Editing a nanobody against RQC P-site tRNA stabilizing factor

The target is RQC P-site tRNA stabilizing factor, a bacterial protein.

Target sequence: MRLDKYLKISRLIKRRTVANEACDAGRVLVNEQQVRASYQVKPGDIIEINMGTRAVRVEVLSVQENVGKNDAPLLYRLLR

Starting nanobody: QVQLVESGGGLVQAGGSLRLSCAVSGRTDSVGIVGWFRQAPGKEREFVAGIDWDDGTTYVADSAKGRFTISRDNAKNSVYLQMDSLKPEDTALYYCAAILFFIKELGYLADLYEYWGQGTQVTVSS

The predicted pose of the binder on its target:
């Protein structure tokens, strides 16, 4: 699954176009590396999203399509 | 860029009401959550309430539940904080802020908000 799609379905970033722009701007790292929005997300990947003065880090737990709104938080584990 | 401008603050007696407004402009299509925070002198910024910019889902801090209501006017790109049954402890500088990325579980953490208004003072007298 593409990173921009994963960010949208997990509801970490609400719109796929916004997720794509965040990747292009270098605000999203996977395993400490800047990646393109087309990066193929895998379970165990560490995604870091830079949010102004702080970053949010998540571990990918599952890569599933057709996940309901209430189940989206089950796709990842929030890290410290 | 997103810009936020607060208004509606003022002086009110305990038990009274105020409605704060937050005008949101710029790249509003990228906004995930709009939140209200407050900061009293010598204290840290405190989450008050937030609203999902798209679906209108609201989140209210325990200290404000039953007294404060957050809402959105889609036509005006504005967010409102209706504050009822005000107490002297509600005295603070109230800020409107935005997260561009929707992170539901973290919408209460001020450090994750990228865009901030200049604040509007609310003073509740005894």
């Amino acid at each position: 699954m593409r990173l921009d799609k994963y960010l949208k379905i997990s509801r970490l970033i609400k719109r796929r176009t916004v997720a794509n722009e965040a990747c292009d701007a270098g605000r999203v790292l996977v395993n400490e590396q800047q990646v393109r929005a087309s990066y193929q997300v895998k379970p165990g990947d560490i995604i870091e999203i830079n949010m102004g003065t702080r970053a949010v880090r998540v571990e990918v737990l599952s890569v599933q399509e057709n996940v309901g709104k209430n189940d989206a938080p089950l796709l990842y584990r929030l890290l410290r | 860029q997103v810009q936020l401008v607060e208004s509606g603050g003022g002086l009110v007696q305990a038990g009274g009401s105020l409605r704060l407004s937050c005008a949101v402009s710029g790249r509003t299509d990228s906004v995930g959550i709009v939140g209200w925070f407050r900061q009293a002198p010598g204290k840290e910024r405190e989450f008050v309430a937030g609203i999902d910019w798209d679906d209108g889902t609201t989140y209210v801090a325990d200290s404000a539940k039953g007294r404060f209501t957050i809402s959105r006017d889609n036509a005006k790109n504005s967010v409102y904080l209706q504050m009822d049954s005000l107490k002297p402890e509600d005295t603070a500088l109230y800020y409107c802020a935005a997260i561009l990325f929707f992170i539901k579980e973290l919408g209460y953490l001020a450090d994750l908000y990228e865009y901030w208004g200049q604040g509007t003072q609310v003073t509740v007298s005894s």

Nothing here is measured: the structures are computed, and each effect comes from comparing how favorably a structure prediction model rates the interfaces. Residues are numbered straight along each chain, not by an antibody scheme.

With Glu105Leu, is binding to the target tightened or loosened? Glu105 sits in the nanobody's third CDR loop, where its side chain rests against the target's Pro73. Loosened, by the look of it: the mutant is predicted to bind less well than the starting design, which remains the working design. The model doesn't place Leu105 reliably, so its new contacts can't be read. One possible reason is the loss of a negative charge facing a target rich in Lys and Arg.

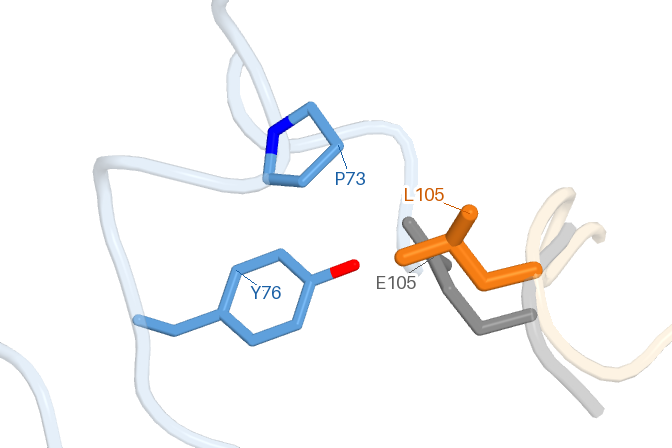
Close-up of Glu105Leu, with the old side chain in gray, the new one in orange and the target's Pro73 and Tyr76 in blue. Here and below, any dashes link polar atoms that lie close in one sampled model; the text goes by what most predictions agree on, which may be fewer bonds.

Gain, loss or no change from Phe101Val? Phe101, also in the third CDR loop, is a large aromatic residue lying against the target's Ile13, Val18, Ala22, Arg27 and Met51. Gain, according to the prediction, and Val101 is carried forward into the working design. The smaller side chain touches fewer target residues, namely Leu12, Ile49 and Met51, while the binder's Ile103 picks up a contact with Leu78. Perhaps a compact greasy residue simply fits this spot more comfortably than a bulky ring.

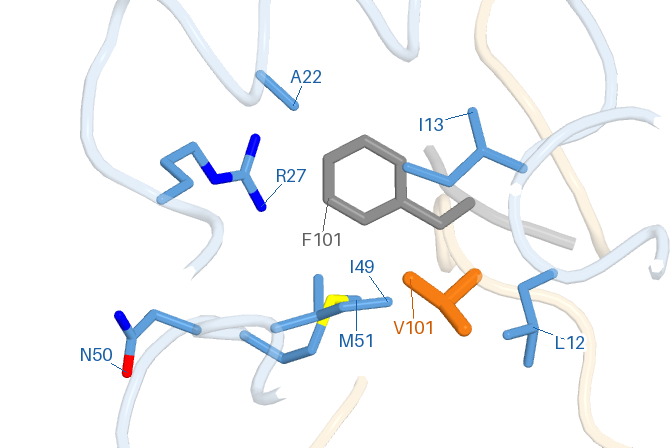
Close-up of Phe101Val beside target residues including Leu12, Ile13, Ile49 and Met51.

Tell me if Ser30Ile + Gly32Asn + Leu109Glu + Leu112Met compromises binding. The first two edits are in the first CDR loop, where Ser30 meets the target's Val18 and Gly32 only grazes Lys14. The other two are in the third, where Leu109 lightly brushes Arg54 and Leu112 lies on Arg54 and Val56. It doesn't; it is predicted to strengthen it, and all four edits join the working design. Ile30 still meets Val18, Asn32 now rests on Lys14, Glu109 forms a salt bridge with Arg54, and Met112 adds Met51 to its neighbors. Elsewhere, Ile103 gains Val56 and Leu106 gains Arg54, while Ile99 loses Met51 and Val101 loses Leu12. Pairing opposite charges at Glu109 and Arg54 may help, but with four edits made together the credit can't be assigned.

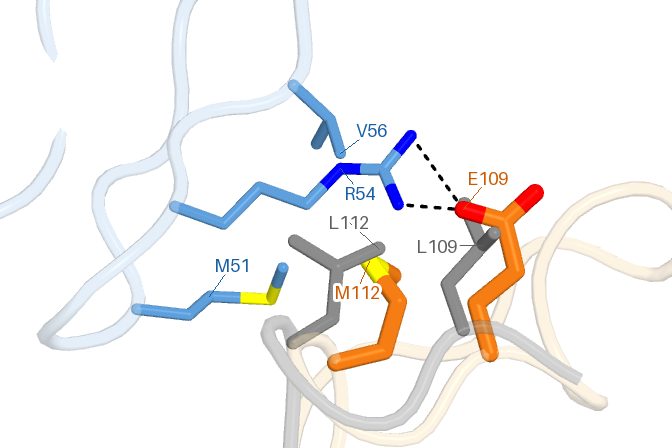
Close-up of Leu112Met and Leu109Glu with the target's Met51, Arg54 and Val56.

Does Leu100Val make this binder a better binder? Leu100 is in the third CDR loop, next to Val101, and has only light contact with the target's Leu12, Ile13, Val18 and Arg27. Yes, it does, as far as the model can tell, and Val100 is kept in the working design. The new side chain is one carbon smaller and still makes only light contact, with Leu12, Ile13 and Val18. Leu106 also lets go of Arg54. Nothing in these contacts accounts for the predicted gain.

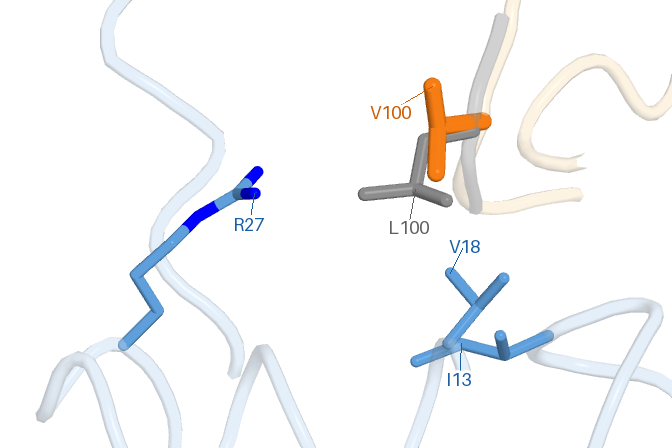
Close-up of Leu100Val with the target's Ile13, Val18 and Arg27.

With Glu109Leu, is binding to the target tightened or loosened? In the working design, Glu109 forms a salt bridge with the target's Arg54, and this edit puts back the Leu of the starting design. Loosened, by the look of it; the mutant is predicted to be a worse binder, and Glu109 stays. Leu109 merely skims Arg54. A greasy side chain can't pair with a positive charge, which is the likely reason. This comparison also isolates one of the four edits made together earlier, and favors Glu over Leu here.

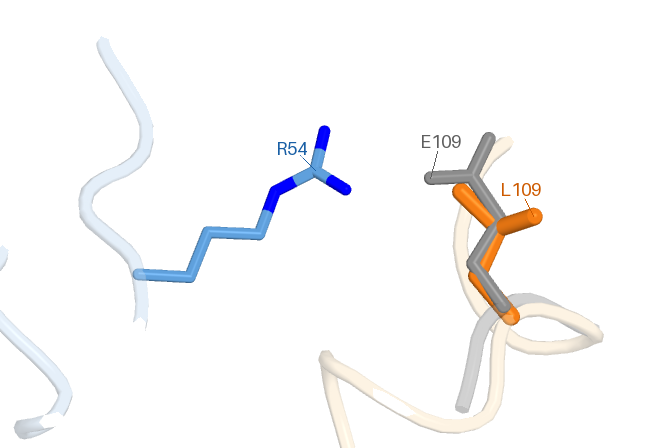
Close-up of Glu109Leu with the target's Arg54.

Gain, loss or no change from Leu106Arg? Leu106, in the third CDR loop, nestles against the target's Leu78. Loss, and a large one by prediction, so the working design is unchanged. Arg106 still reaches Leu78, but its positive charge now lies close to that of the target's Arg54, and the salt bridge between Glu109 and Arg54 disappears. Repulsion between like charges is a plausible cause.

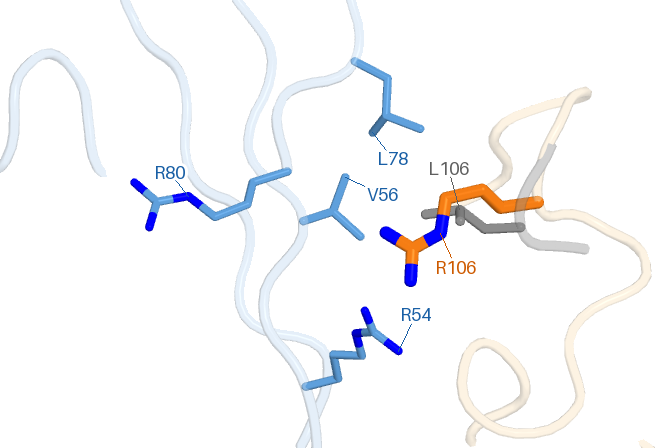
Close-up of Leu106Arg with the target's Arg54, Val56, Leu78 and Arg80.

Tell me if Phe102Ile + Ile103Leu + Leu106Tyr + Glu114Arg compromises binding. All four positions are in the third CDR loop. The backbone of Phe102 hydrogen-bonds with the backbone of the target's Leu12; Ile103 touches Leu12, Val56 and Leu78; Leu106 touches Leu78; and Glu114 forms a salt bridge with the target's Arg27 while lying on Met51. Yes, binding is badly compromised in the model's estimate, and none of the edits is kept. The model places none of the four new residues with confidence, so no new contacts can be described. Arg114 would put a positive charge where a negative one had paired with Arg27, which could well hurt, but the edits aren't separated here.

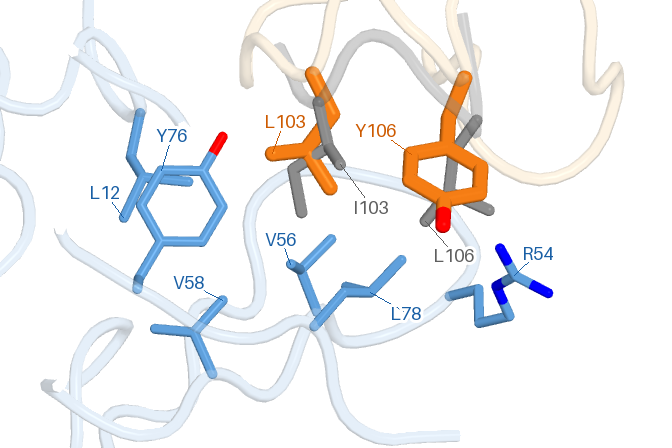
Close-up of Ile103Leu and Leu106Tyr with target residues including Leu12, Val56, Tyr76 and Leu78.

Does Glu105Ile make this binder a better binder? In the working design, Glu105 has only a light touch on the target's Leu78. No, a far worse one, if the prediction holds, and Glu105 stays. Ile105 keeps no lasting contact with the target. Elsewhere, the backbone of Val31 gains a hydrogen bond to Lys14, while Asp52 loses its salt bridge with that same Lys14. As with Leu at this position, a charged residue gives way to a greasy one, and the missing charge may matter. Such slight contacts hardly explain so large a drop.

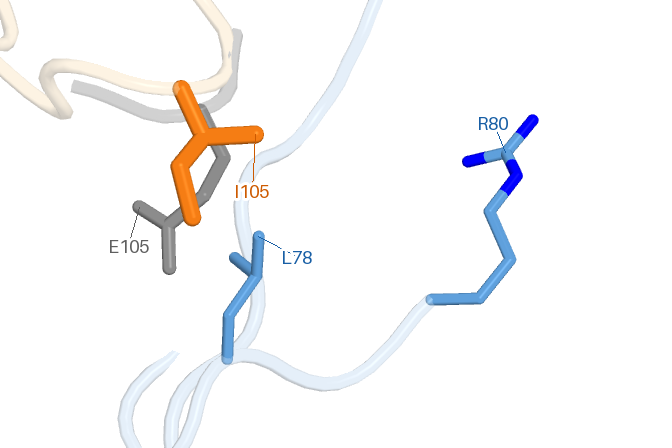
Close-up of Glu105Ile with the target's Leu78 and Arg80.

With Val101Leu, is binding to the target tightened or loosened? Val101, carried forward earlier in place of Phe, now lies on the target's Ile49 and Met51. Loosened, by the look of it, and by a wide predicted margin, so Val101 stays. Leu101 actually touches more of the target: Leu12, Ile49, Met51 and Val56. Leu106 also gains Arg54. Meanwhile Met112 and Glu114 both come away from Met51, though Glu114 now meets Gly52. A larger side chain may be crowding its neighbors, which would agree with Val having been preferred to Phe.

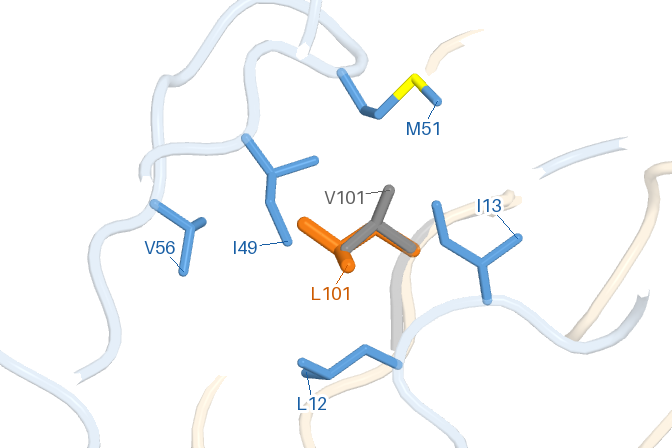
Close-up of Val101Leu with the target's Leu12, Ile13, Ile49, Met51 and Val56.

Gain, loss or no change from Phe102Tyr + Ile103Val + Leu106Glu + Glu114Val? The old residues are those of the earlier four-edit mutant: Phe102 bonded backbone to backbone with the target's Leu12, Ile103 on Leu12, Val56 and Leu78, Leu106 on Leu78, and Glu114 paired with Arg27 and lying on Met51. Loss, again a large one by prediction, and the working design stands. Tyr102 keeps its backbone bond, Val103 now meets Tyr76 and Leu78, and Glu106 stays on Leu78 while forming a salt bridge with Arg80. Val114 keeps Met51 but can't pair with Arg27, a likely cost. Lys104 gains Pro73, and Glu109 loses its salt bridge with Arg54. No single edit can be blamed.

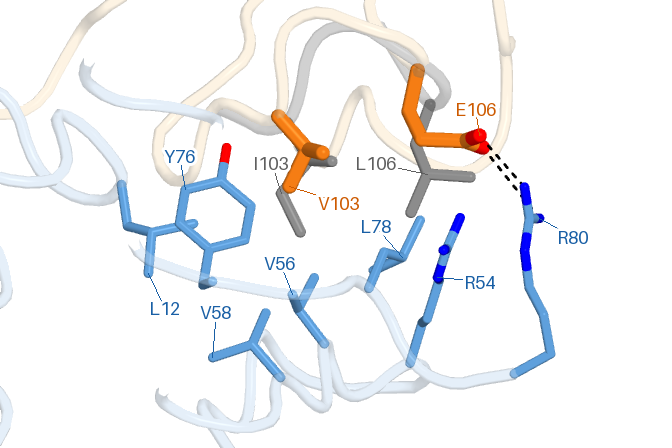
Close-up of Ile103Val and Leu106Glu with target residues including Leu12, Val56, Tyr76, Leu78 and Arg80.

Tell me if Ile30Val compromises binding. Ile30, in the first CDR loop, rests against the target's Val18. No, binding is predicted to stay intact, with the mutant about level with the working design, which keeps Ile30. Val30 rests on the same Val18. The two side chains are both greasy and differ by a single carbon, so a similar result is unsurprising.

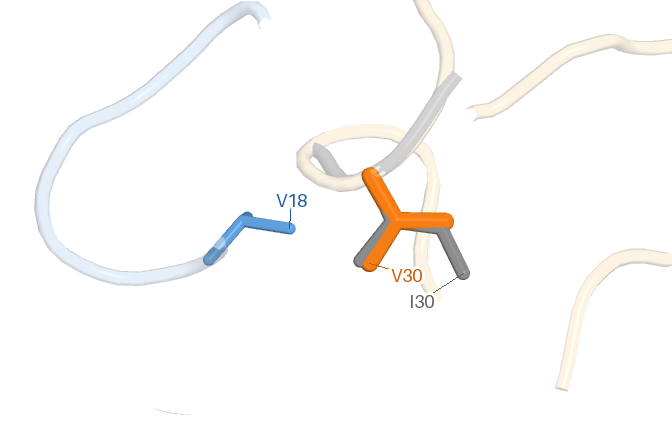
Close-up of Ile30Val with the target's Val18.

Does Asn32Tyr make this binder a better binder? Asn32, in the first CDR loop, lies against the target's Lys14. Yes, it does, in the model's judgment, and Tyr32 enters the working design. Its side chain hydrogen-bonds to the backbone of the target's Arg11 and spreads over Arg11, Ile13 and Lys14. A large aromatic side chain with a polar hydroxyl can offer both broad contact and a hydrogen bond, which probably accounts for the gain.

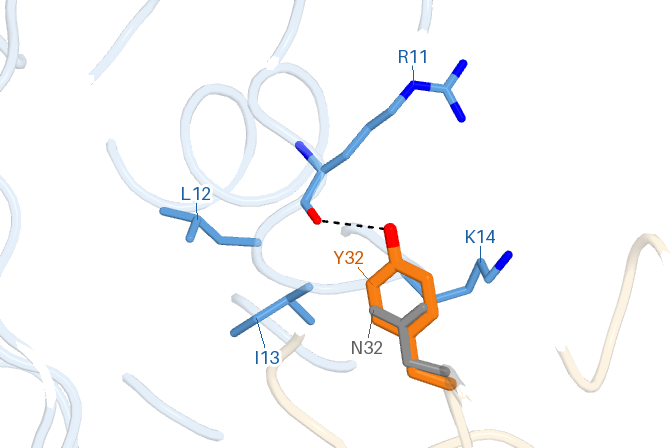
Close-up of Asn32Tyr with the target's Arg11, Leu12, Ile13 and Lys14.

With Phe102Ile, is binding to the target tightened or loosened? This is one of the earlier grouped edits, now on its own. Phe102 is held by a hydrogen bond between its backbone and that of the target's Leu12. Loosened, by the look of it, and heavily so in the prediction; Phe102 stays. Ile102 keeps the very same backbone bond, so that bond can't explain the difference. The loss presumably comes from swapping the aromatic ring for a smaller, non-aromatic side chain, though the contacts don't show what the ring contributes.

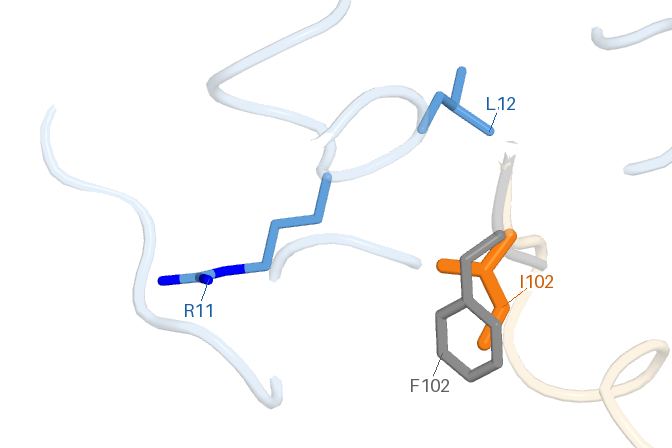
Close-up of Phe102Ile with the target's Arg11 and Leu12.

Gain, loss or no change from Tyr32Asp? Tyr32 hydrogen-bonds through its side chain to the backbone of the target's Arg11 and covers Arg11, Ile13 and Lys14. Loss, and a large one by prediction, so Tyr32 stays. Asp32 does form a salt bridge with Lys14 and rests against it, and Asp52 gains a salt bridge with Lys69. Even so, the contacts with Arg11 and Ile13 are gone. The new charge pair seemingly doesn't make up for a large aromatic side chain.

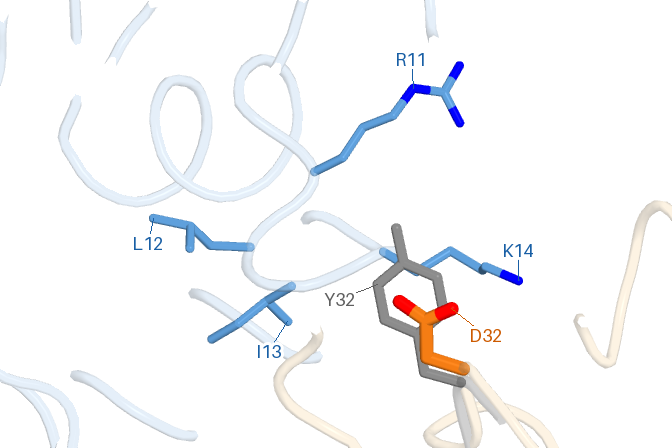
Close-up of Tyr32Asp with the target's Arg11, Leu12, Ile13 and Lys14.

Tell me if Arg27Gly compromises binding. The binder's Arg27, at the start of the first CDR loop, forms a salt bridge with the target's Glu21. Yes, binding is severely compromised according to the model, and Arg27 stays. Gly27 has no side chain to reach the target and makes no lasting contact. Asp54, in the second CDR loop, also loses both its salt bridge with the target's Arg15 and its contact with Lys14, while the side chain of Tyr32 gains a hydrogen bond to the backbone of Lys14. Losing the positive charge opposite Glu21 is the simplest explanation.

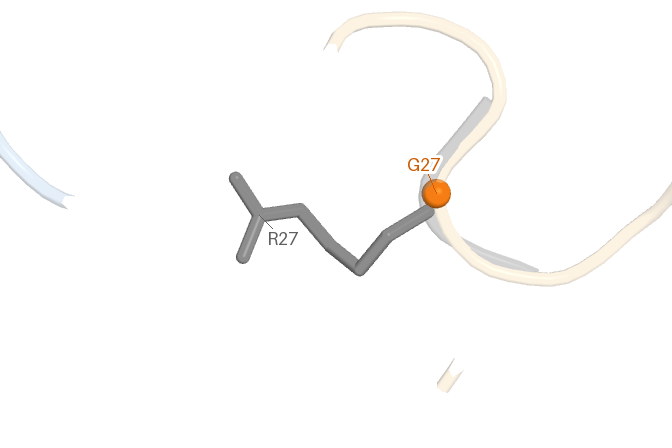
Close-up of Arg27Gly, the old binder laid onto the new pose, with no target residue close enough to be drawn.

Does Arg27Gln make this binder a better binder? The same salt bridge with the target's Glu21 is at stake, but this time a polar side chain takes Arg's place. No, a worse one by prediction, and Arg27 stays. Gln27 finds no lasting contact either. Asp54 again loses Lys14 and Arg15, although Asp29 gains a salt bridge with Arg15, Asp52 gains one with Lys69, and the side chain of Tyr32 hydrogen-bonds to the backbone of Lys14. Gln is polar but uncharged, so it can't replace the salt bridge, which probably explains the drop.

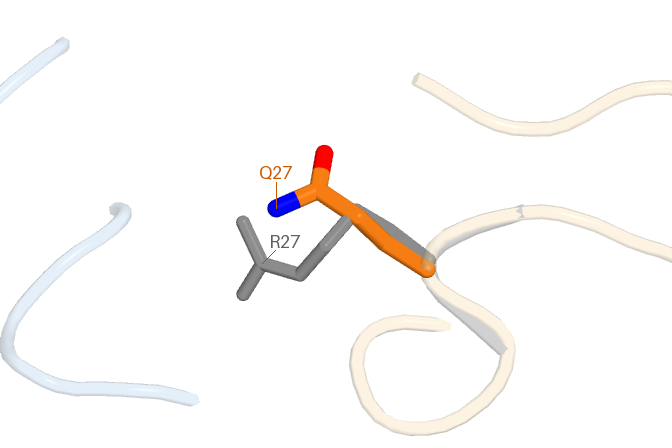
Close-up of Arg27Gln, the old binder laid onto the new pose, with no target residue close enough to be drawn.

With Met112Leu, is binding to the target tightened or loosened? Met112, in the third CDR loop, lies on the target's Met51, Arg54 and Val56, and this edit restores the Leu of the starting design. Loosened, by the look of it; the mutant is predicted to bind less well, and Met112 stays. Leu112 touches the same three residues, Tyr32 gains Leu12, and Ile99 gains Met51. The contacts therefore give no reason for the loss. Met's longer, more flexible side chain may fill the space better, but that is only a guess.

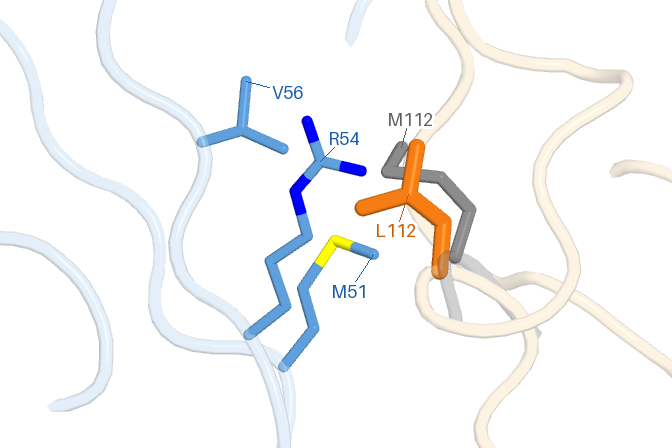
Close-up of Met112Leu with the target's Met51, Arg54 and Val56.

Gain, loss or no change from Tyr32Gly? The edit replaces the side chain that bonds to the backbone of the target's Arg11 and covers Arg11, Ile13 and Lys14. Loss, a large one in the prediction, and Tyr32 stays. Gly32 makes no lasting contact. Asp52 gains a salt bridge with Arg11, Val100 gains Met51 and Phe102 gains Ile13, but Asp29 loses its backbone hydrogen bond to Arg15, Asp54 its salt bridge with Arg15, and Ile103 its contact with Val56. The likeliest cause is the plain absence of a side chain at this position.

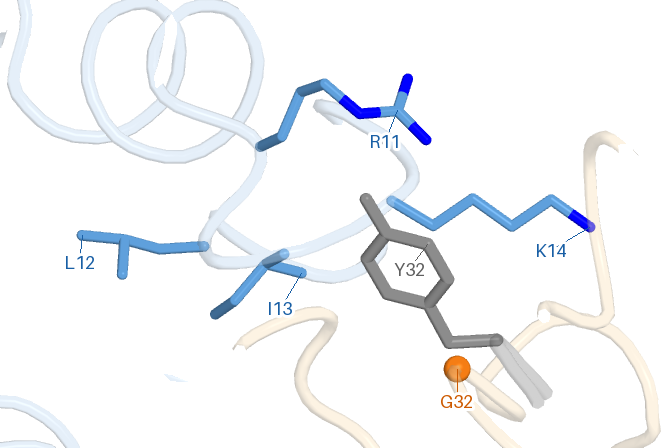
Close-up of Tyr32Gly with the target's Arg11, Leu12, Ile13 and Lys14.

Tell me if Tyr32Val compromises binding. Here the same Tyr32, with its hydrogen bond to Arg11 and its cover over Ile13 and Lys14, gives way to a mid-sized greasy residue. Yes, binding is predicted to be compromised, and Tyr32 stays. Val32 still rests on Lys14, and the backbone of Asp29 gains a hydrogen bond to Lys14, but Asp54 loses both Lys14 and Arg15. Val is smaller than Tyr and can't make a side-chain hydrogen bond, which likely explains the loss.

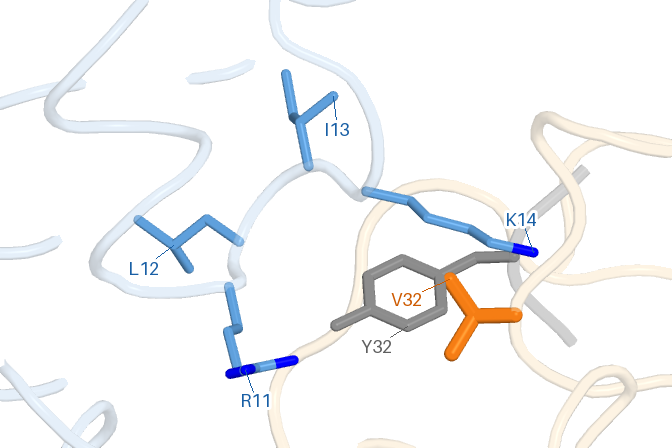
Close-up of Tyr32Val with the target's Arg11, Leu12, Ile13 and Lys14.

The working design is therefore the best of all, and is predicted to bind far better than the starting nanobody. It carries Ser30Ile + Gly32Tyr + Leu100Val + Phe101Val + Leu109Glu + Leu112Met.

Final nanobody: QVQLVESGGGLVQAGGSLRLSCAVSGRTDIVYIVGWFRQAPGKEREFVAGIDWDDGTTYVADSAKGRFTISRDNAKNSVYLQMDSLKPEDTALYYCAAIVVFIKELGYEADMYEYWGQGTQVTVSS

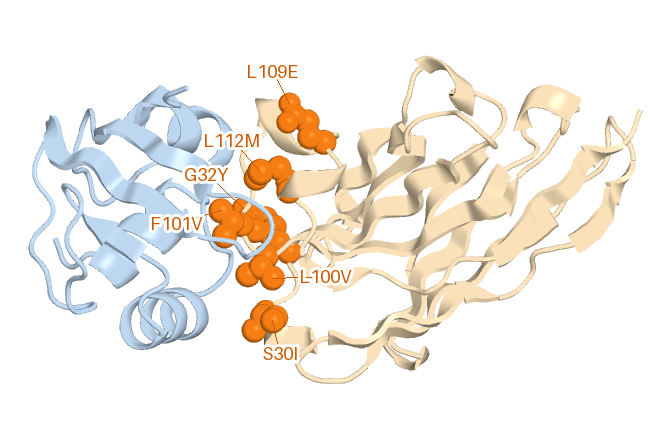
The whole final complex, with the target in pale blue, the binder in pale orange and the side chains that differ from the start as orange spheres.

What, then, does this target want from a binder? The predictions favor a large aromatic residue at position 32, over the target's Arg11, Ile13 and Lys14: Tyr is preferred to Asn, Val, Asp and Gly, and a salt bridge from Asp doesn't rescue the position. Next to it, position 30 accepts either Ile or Val against Val18.

Charges count where they meet a partner. The predictions favor Arg at position 27, facing the target's Glu21, and Glu at 109, facing Arg54. Glu114 pairs with the target's Arg27 and is probably worth keeping, though it changed only alongside other edits. Glu105 is also preferred to Leu or Ile, for reasons the contacts leave unclear.

In the third CDR loop, the greasy positions are particular about shape. Val is favored at 101 over both Phe and Leu, so more contact there isn't better. Val is also favored over Leu at 100, and Met over Leu at 112. Phe102 should stay aromatic rather than become Ile; Tyr there was tried only in a group that fared badly. Leu106 suits its place by Leu78, and Arg there is best avoided, so near the target's Arg54. Tyr and Glu at 106, like Leu and Val at 103, appeared only in failing groups, so the case against them is weaker.